Designing a minibinder against copper resistance protein CopC

The starting design is a 94-residue minibinder that lays its first strand alongside a strand of the target, the copper resistance protein CopC. All structures and binding effects here are computed estimates that only experiments could confirm.

Target sequence: MLTQIDYLVRANEVWRESFAVQSGDPPEAVDLTGSAFRAQLRSSEGALLVVLDASTGNGRLQISDPPTDGMVSWNVPVSVLQNLEPGDYVYDVVWTDAGGVPDTIMAGVVTIERGITR

Starting binder: SSLSLLFSYPPPDDEELERDVERLAEELRRALAGEPAVLAVRARLAVDGDRATVAIPIRVRDDASPEDFRRVYERARERFRAFWERRRERRARR

The two are predicted to dock like this:
Amino acid sequence: MLTQIDYLVRANEVWRESFAVQSGDPPEAVDLTGSAFRAQLRSSEGALLVVLDASTGNGRLQISDPPTDGMVSWNVPVSVLQNLEPGDYVYDVVWTDAGGVPDTIMAGVVTIERGITR
Amino acid sequence: SSLSLLFSYPPPDDEELERDVERLAEELRRALAGEPAVLAVRARLAVDGDRATVAIPIRVRDDASPEDFRRVYERARERFRAFWERRRERRARR
Repeated sequence: MLTQIDYLVRANEVWRESFAVQSGDPPEAVDLTGSAFRAQLRSSEGALLVVLDASTGNGRLQISDPPTDGMVSWNVPVSVLQNLEPGDYVYDVVWTDAGGVPDTIMAGVVTIERGITR
Repeated sequence: SSLSLLFSYPPPDDEELERDVERLAEELRRALAGEPAVLAVRARLAVDGDRATVAIPIRVRDDASPEDFRRVYERARERFRAFWERRRERRARR
């Protein structure tokens, strides 16, 4: 199950975006206690090499407190973003729940632009 | 910056779902009109095999505070839940 969400990221600023995971009928926040998240960005040209790896393990994805709110944030520092060539990158986000079951919850395009200042 | 509400929805053969998702986005836009941090509200529906996923991307100003994000999230979540509850009740009466 994939929802396409596209991001525009300026390499001279920290990438800070949030998403909330909800489930059920009616939808309720998912308790993310014990969950892990991972995302890879790949160049859309050539060999599709990984150019950025973000996860709860390296802090570039963060589960917000309290985890019962179901909220996750990208948090990618400028020093990482400035190593990337401007352009379009494909990505997906994999959620691994507390039981170890992976689920790809979203995918899309990240467009990286060079900032004008600095 | 953005905040996206994502949920998985069991597969419906549900002709009204796309229109209802657009109505939800419009309702959220109206409910968040008083929030200066909110720049845009959009709706996306994706059907993937036997699942439907609804996403409501909410674009937020780059200078928004953590408090602004939490307030927007709480308002959006409340309206999102209430909308689906009303929809469920409406459909059960048919």

Binder Ser2, Ser4 and Leu6 pair through their backbones with target Ser18, Ala20 and Gln22. The binder's second helix lies against target Met71 and the loop from Asp25 to Glu28, while its other strands meet the target's N-terminus. Every edit is in the binder, and each mutant is compared with the parent sequence, the best design up to that point.

1. Q: Ser2 and Ser4, in the first strand, hydrogen-bond along target Glu17 to Ala20, and helical Arg77 grazes target Gln22, Ala29 and Asp69. What is the net effect of changing serine 2 to tyrosine, serine 4 to glycine and arginine 77 to leucine? A: A predicted loss in binding. No reliable pose emerges. Glycine may loosen the strand, but the edits cannot be judged separately.

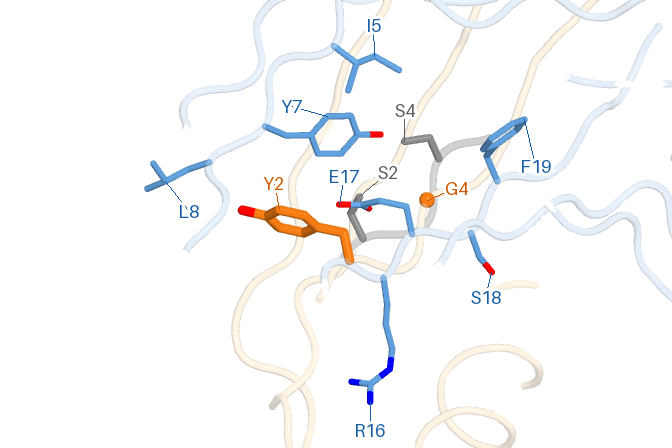
Serine 2 to tyrosine and serine 4 to glycine near target Arg16 to Phe19, with old side chains gray, new ones orange and target residues blue. The close-ups each come from a single predicted structure, whose polar contacts are dashed; only those that persist from model to model count as bonds in the text.

2. Q: Ser1 hydrogen-bonds to the backbone of target Arg16, and Arg51 has no lasting target contact. Helical Tyr73 rests on target Ala20 and Met71 and bonds to the Asp69 backbone. Would serine 1 to histidine, arginine 51 to leucine and tyrosine 73 to asparagine make the binder better? A: Probably not; it looks worse in the prediction. The placement becomes uncertain. Losing the ring's packing is one possible cause among these edits.

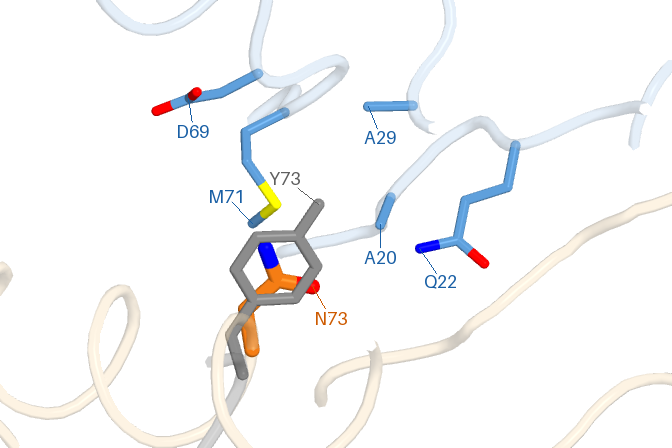
Tyrosine 73 to asparagine, with target Ala20, Gln22, Asp69 and Met71.

3. Q: Ser2 bonds to target Glu17 through both side chain and backbone, and pairs with target Ser18. Might serine 2 to valine be expected to bind more poorly? A: No; predicted binding is similar. Valine keeps the backbone bonds and leans on Glu17, suggesting that the hydroxyl is dispensable. The parent sequence keeps serine.

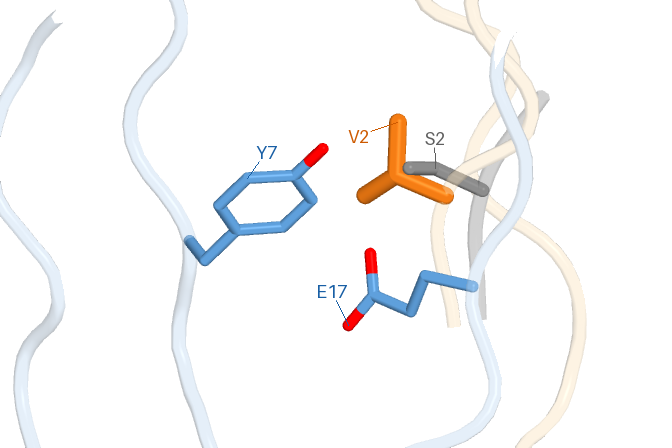
Serine 2 to valine, with target Tyr7 and Glu17.

4. Q: Leu6 lies against target Phe19 and pairs with target Ala20 and Gln22. What is the net effect of leucine 6 to aspartate? A: A large predicted loss. The model finds no dependable pose, probably because burying a charge beside an aromatic ring is costly, and aspartate also suits strands poorly.

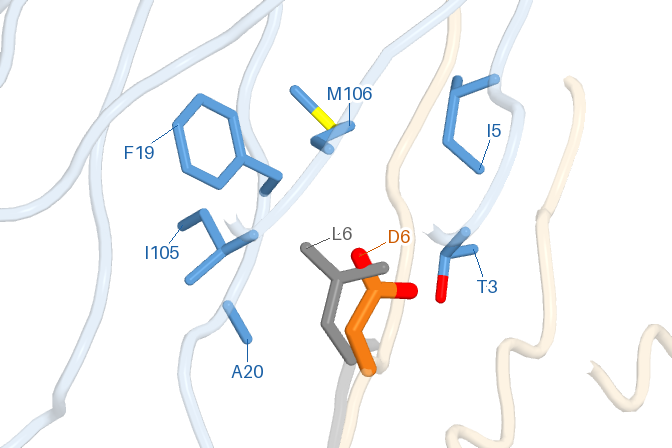
Leucine 6 to aspartate, with target Ile5, Phe19, Ile105 and Met106.

5. Q: Phe80, in the second helix, sits against target Gln22 and Pro27. Would phenylalanine 80 to arginine improve the binder? A: Probably not; modelled binding is weaker. No clear pose remains. A long, positively charged side chain may fit this spot badly.

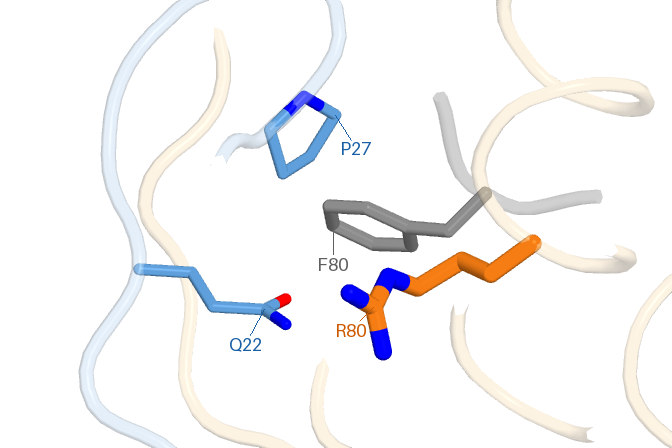
Phenylalanine 80 to arginine, with target Gln22 and Pro27.

6. Q: Ser4 pairs with the target strand and touches its Phe19, Phe7 covers target Gln22 and Pro27, and Arg77 only skims the target. Might serine 4 to phenylalanine, phenylalanine 7 to glutamine and arginine 77 to asparagine weaken binding? A: Yes, much poorer binding is expected. The pose is unresolved. Crowding at position 4 or lost packing at position 7 could contribute, though neither is tested alone.

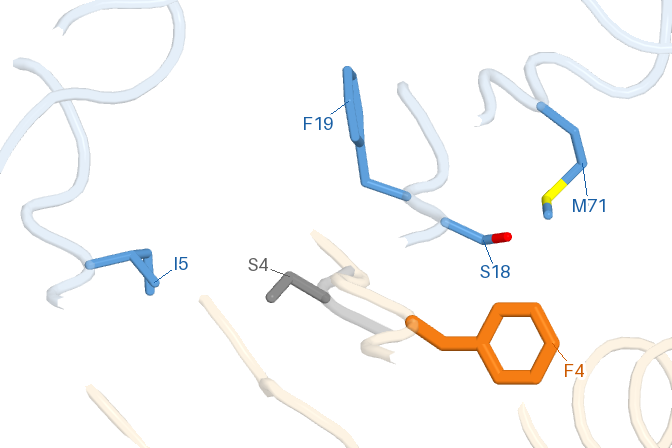
Serine 4 to phenylalanine, with target Ile5, Ser18, Phe19 and Met71.

7. Q: Arg51, in the third strand, makes no consistent contact with the target. What is the net effect of arginine 51 to asparagine? A: A computed loss in binding. The binder no longer settles convincingly on the target, which its earlier contacts do not explain.

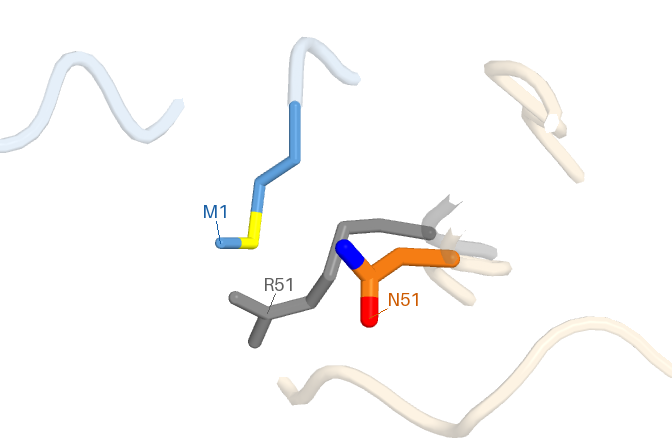
Arginine 51 to asparagine, overlaid on the parent's pose, with target Met1.

8. Q: Trp84, in the second helix, rests on target Pro26 and Pro27. Would tryptophan 84 to methionine make the binder better? A: Probably, yes; predicted binding improves. Methionine keeps only the Pro27 contact, while binder Phe7 gains contact with target Ser23 and Gly24. A slimmer, flexible side chain may let this loop nestle closer. Met84 joins the parent sequence.

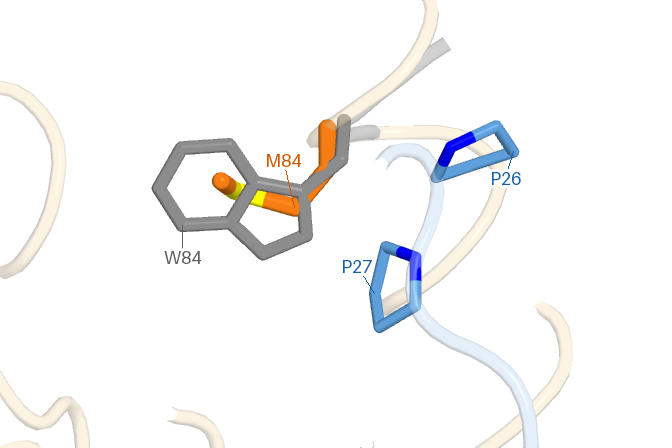
Tryptophan 84 to methionine, with target Pro26 and Pro27.

9. Q: Leu3, in the first strand, touches target Ser18. Might leucine 3 to phenylalanine be expected to bind more poorly? A: Yes, far more poorly in the model. No trustworthy pose is found. The rigid ring may be too bulky beside the paired strands.

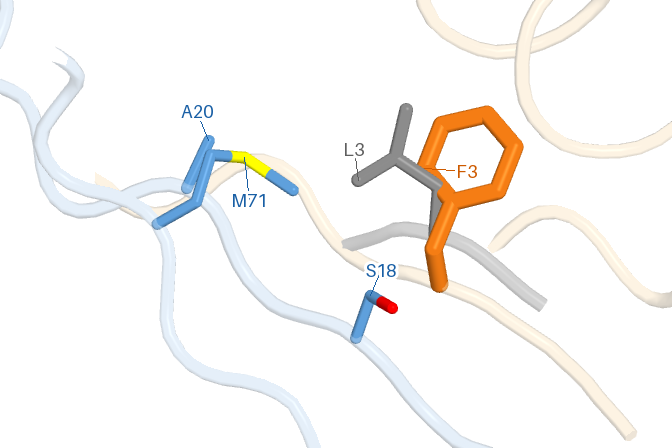
Leucine 3 to phenylalanine, with target Ser18, Ala20 and Met71.

10. Q: Ser4 pairs with the target strand, Tyr73 covers target Ala20 and Met71, and Phe80 meets target Gln22 and Pro27. What is the net effect of serine 4 to valine, tyrosine 73 to alanine and phenylalanine 80 to arginine? A: A large computed loss. The complex has no reliable arrangement. Arg80 is already unfavorable alone in an earlier parent, and removing the Tyr73 ring may add to the damage.

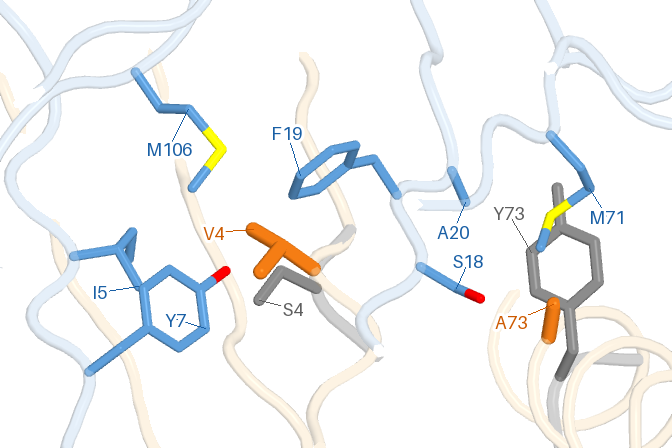
Serine 4 to valine and tyrosine 73 to alanine, with target Ser18 to Ala20 and Met71.

11. Q: Phe80 still lies on target Gln22 and Pro27. Would phenylalanine 80 to tyrosine make the binder better? A: Probably not; the prediction looks much worse. The pose becomes uncertain. As with arginine, a side chain that reaches farther than phenylalanine may lack room.

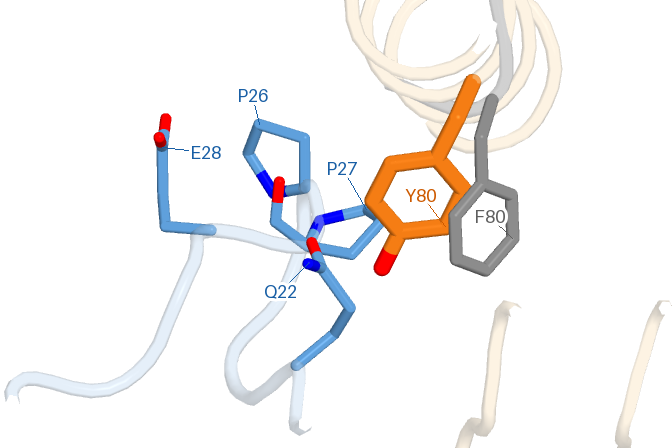
Phenylalanine 80 to tyrosine, overlaid on the parent's pose, with target Gln22 and Pro26 to Glu28.

12. Q: With Phe80 again starting against target Gln22 and Pro27, might phenylalanine 80 to glutamate weaken binding? A: No; computed binding is similar. Glutamate hydrogen-bonds to Gln22. Binder Arg51 and Thr53 gain bonds to the target backbone, while binder Ser4 and Phe7 lose some packing. Size may therefore matter more here than aromatic character. The parent sequence keeps Phe80.

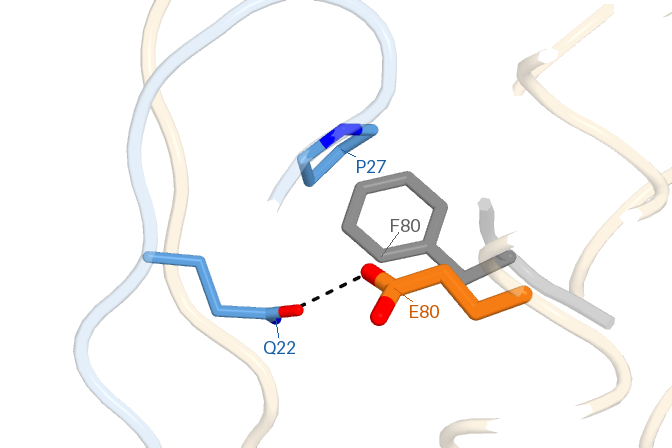
Phenylalanine 80 to glutamate, with target Gln22 and Pro27.

13. Q: In the current parent, Ser1 only brushes target Arg16 and Glu17. What is the net effect of serine 1 to glycine? A: No net effect is predicted. Glycine brushes the same residues, and binder Arg77 comes to rest on target Gln22. The terminal side chain seems to contribute little, and the edit is not kept.

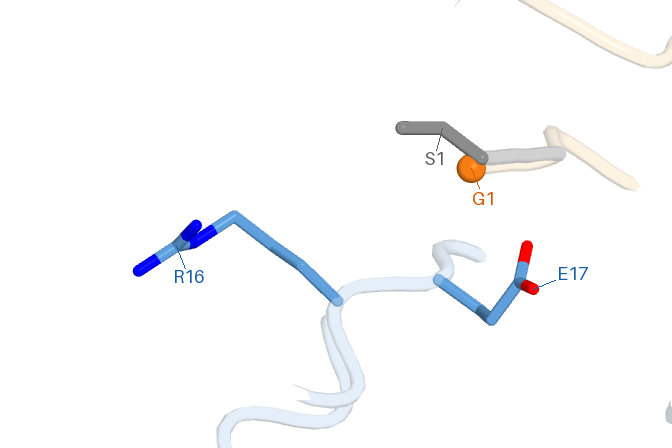
Serine 1 to glycine, with target Arg16 and Glu17.

14. Q: Leu5 in the first strand grazes target Ala20 and Gln22, Thr53 in the third touches target Thr3, and helical Phe69 lies on target Met71. Would leucine 5 to valine, threonine 53 to tyrosine and phenylalanine 69 to glutamine improve the binder? A: Probably not; modelled binding is far weaker. No convincing pose survives. Added bulk near Thr3 and lost nonpolar cover on Met71 are both plausible causes.

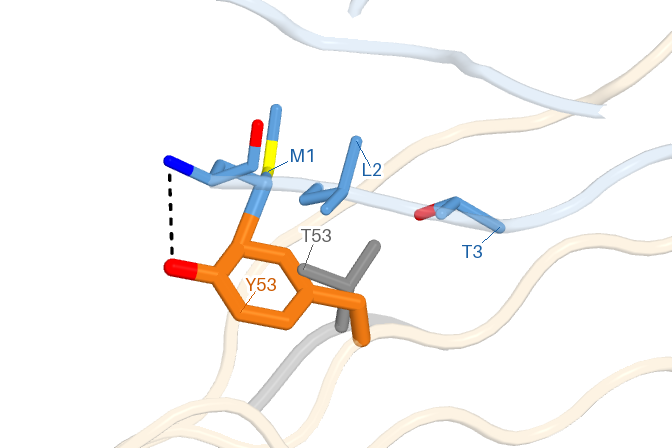
Threonine 53 to tyrosine, with target Met1, Leu2 and Thr3.

15. Q: Ser2 hydrogen-bonds to target Glu17 and Ser18. Might serine 2 to proline be expected to bind more poorly? A: Yes, much poorer binding is predicted. The binder has no dependable placement. Unlike the tolerated valine, proline lacks a backbone NH, so it probably disrupts the strand pairing.

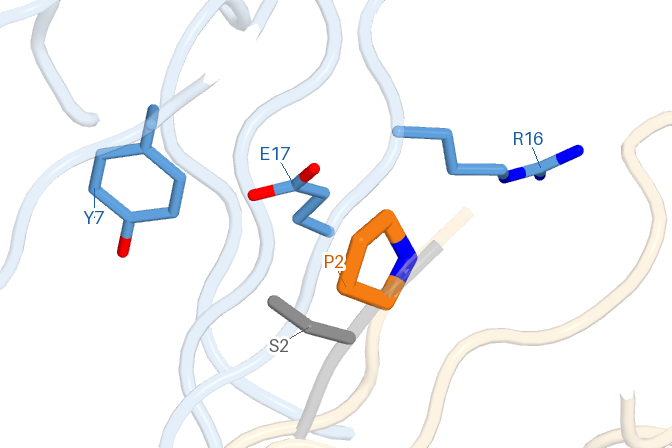
Serine 2 to proline, with target Tyr7, Arg16 and Glu17.

16. Q: Asp62, in a loop, sits near the similarly charged target Glu13. What is the net effect of aspartate 62 to serine? A: A predicted loss. Serine's backbone bonds to target Arg16, and other contacts form, but binder Ser4 leaves target Phe19 and binder Phe80 leaves target Gln22. Removing a repulsion would normally help, and these mixed shifts give no clear explanation.

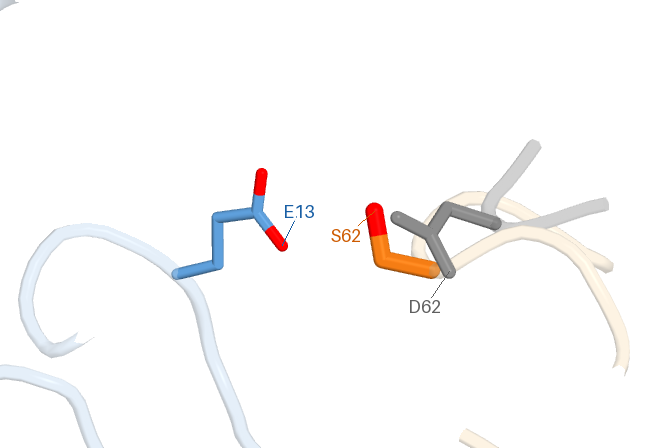
Aspartate 62 to serine, with target Glu13.

17. Q: Tyr9 in a loop and Arg23 in the first helix have no stable target contacts, and Ala46 in the second strand just reaches target Leu2 and Thr3. Would tyrosine 9 to aspartate, arginine 23 to alanine and alanine 46 to tyrosine make the binder better? A: Probably, yes; computed binding is stronger. Tyr46 spreads across target Met1 to Gln4 and hydrogen-bonds to the Gln4 backbone. Binder Val47 pairs with Met1, and binder Asp48 rests against it. Asp9 and Ala23 make no lasting contacts, so Tyr46 is the likeliest contributor, although it is not tested alone. All three edits enter the parent sequence.

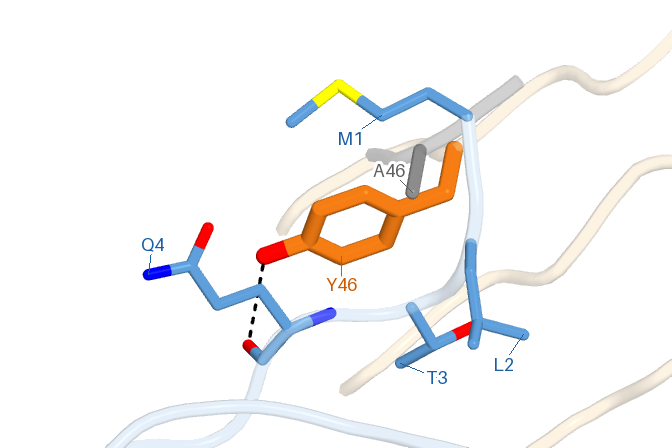
Alanine 46 to tyrosine, with target Met1 to Gln4.

18. Q: Glu74, in the second helix, lies near target Asp69, another negative charge. Might glutamate 74 to arginine weaken binding? A: No; it is predicted to bind better. Arg74 makes no persistent target contact, but binder Arg77 now forms a salt bridge with Asp69. Relieving the repulsion probably allows this pairing. The edit is kept.

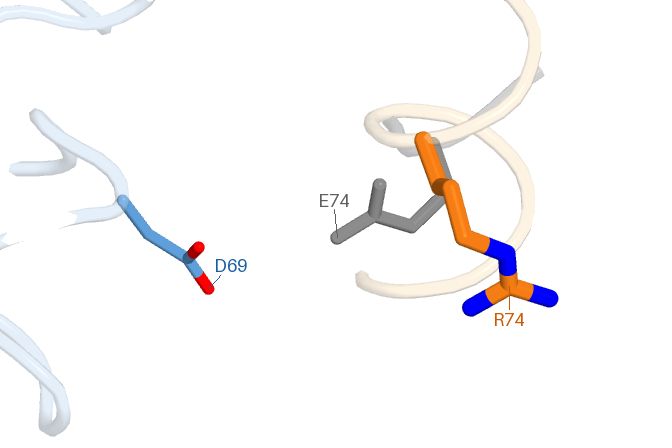
Glutamate 74 to arginine, with target Asp69.

The best design is mutant 18, which carries Asp9, Ala23, Tyr46, Arg74 and Met84. It is predicted to bind far better than the start, with a confidently modelled interface.

Final binder: SSLSLLFSDPPPDDEELERDVEALAEELRRALAGEPAVLAVRARLYVDGDRATVAIPIRVRDDASPEDFRRVYRRARERFRAFMERRRERRARR

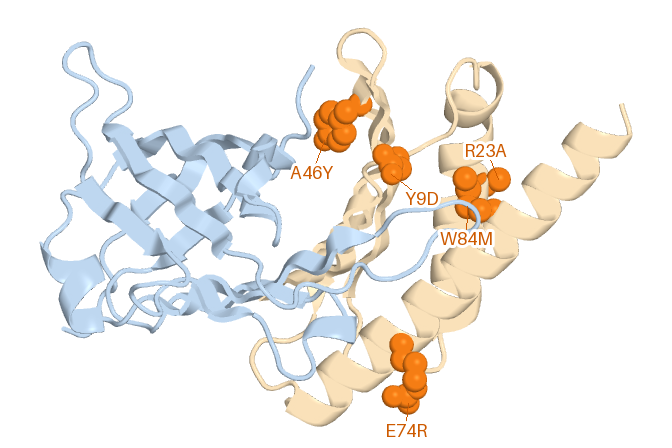
The final complex, with the target pale blue, the binder pale orange and side chains that differ from the start as orange spheres.

Against CopC, the predictions favor a binder strand whose backbone pairs with target Ser18 to Gln22, here through binder positions 2, 4, 6 and 8. Position 2 accepts serine or valine but not proline. Leucine is preferred over phenylalanine at position 3, and over aspartate at position 6, which faces target Phe19.

Around target Pro27, the models favor Phe7, a flexible Met84, and phenylalanine or glutamate at position 80, where tyrosine and arginine are best avoided. Binder Tyr73 covers target Ala20 and Met71, and Tyr46 covers the target's N-terminus, though the evidence for both comes from combined edits.

The target's acidic residues appear to suit positive partners. In the final model, binder Arg51, Arg77, Arg81 and Arg88 form salt bridges with target Asp103, Asp69, Glu28 and Asp25, respectively. The predictions favor arginine over glutamate at binder position 74, yet also favor keeping Asp62, so removing a like charge does not always help.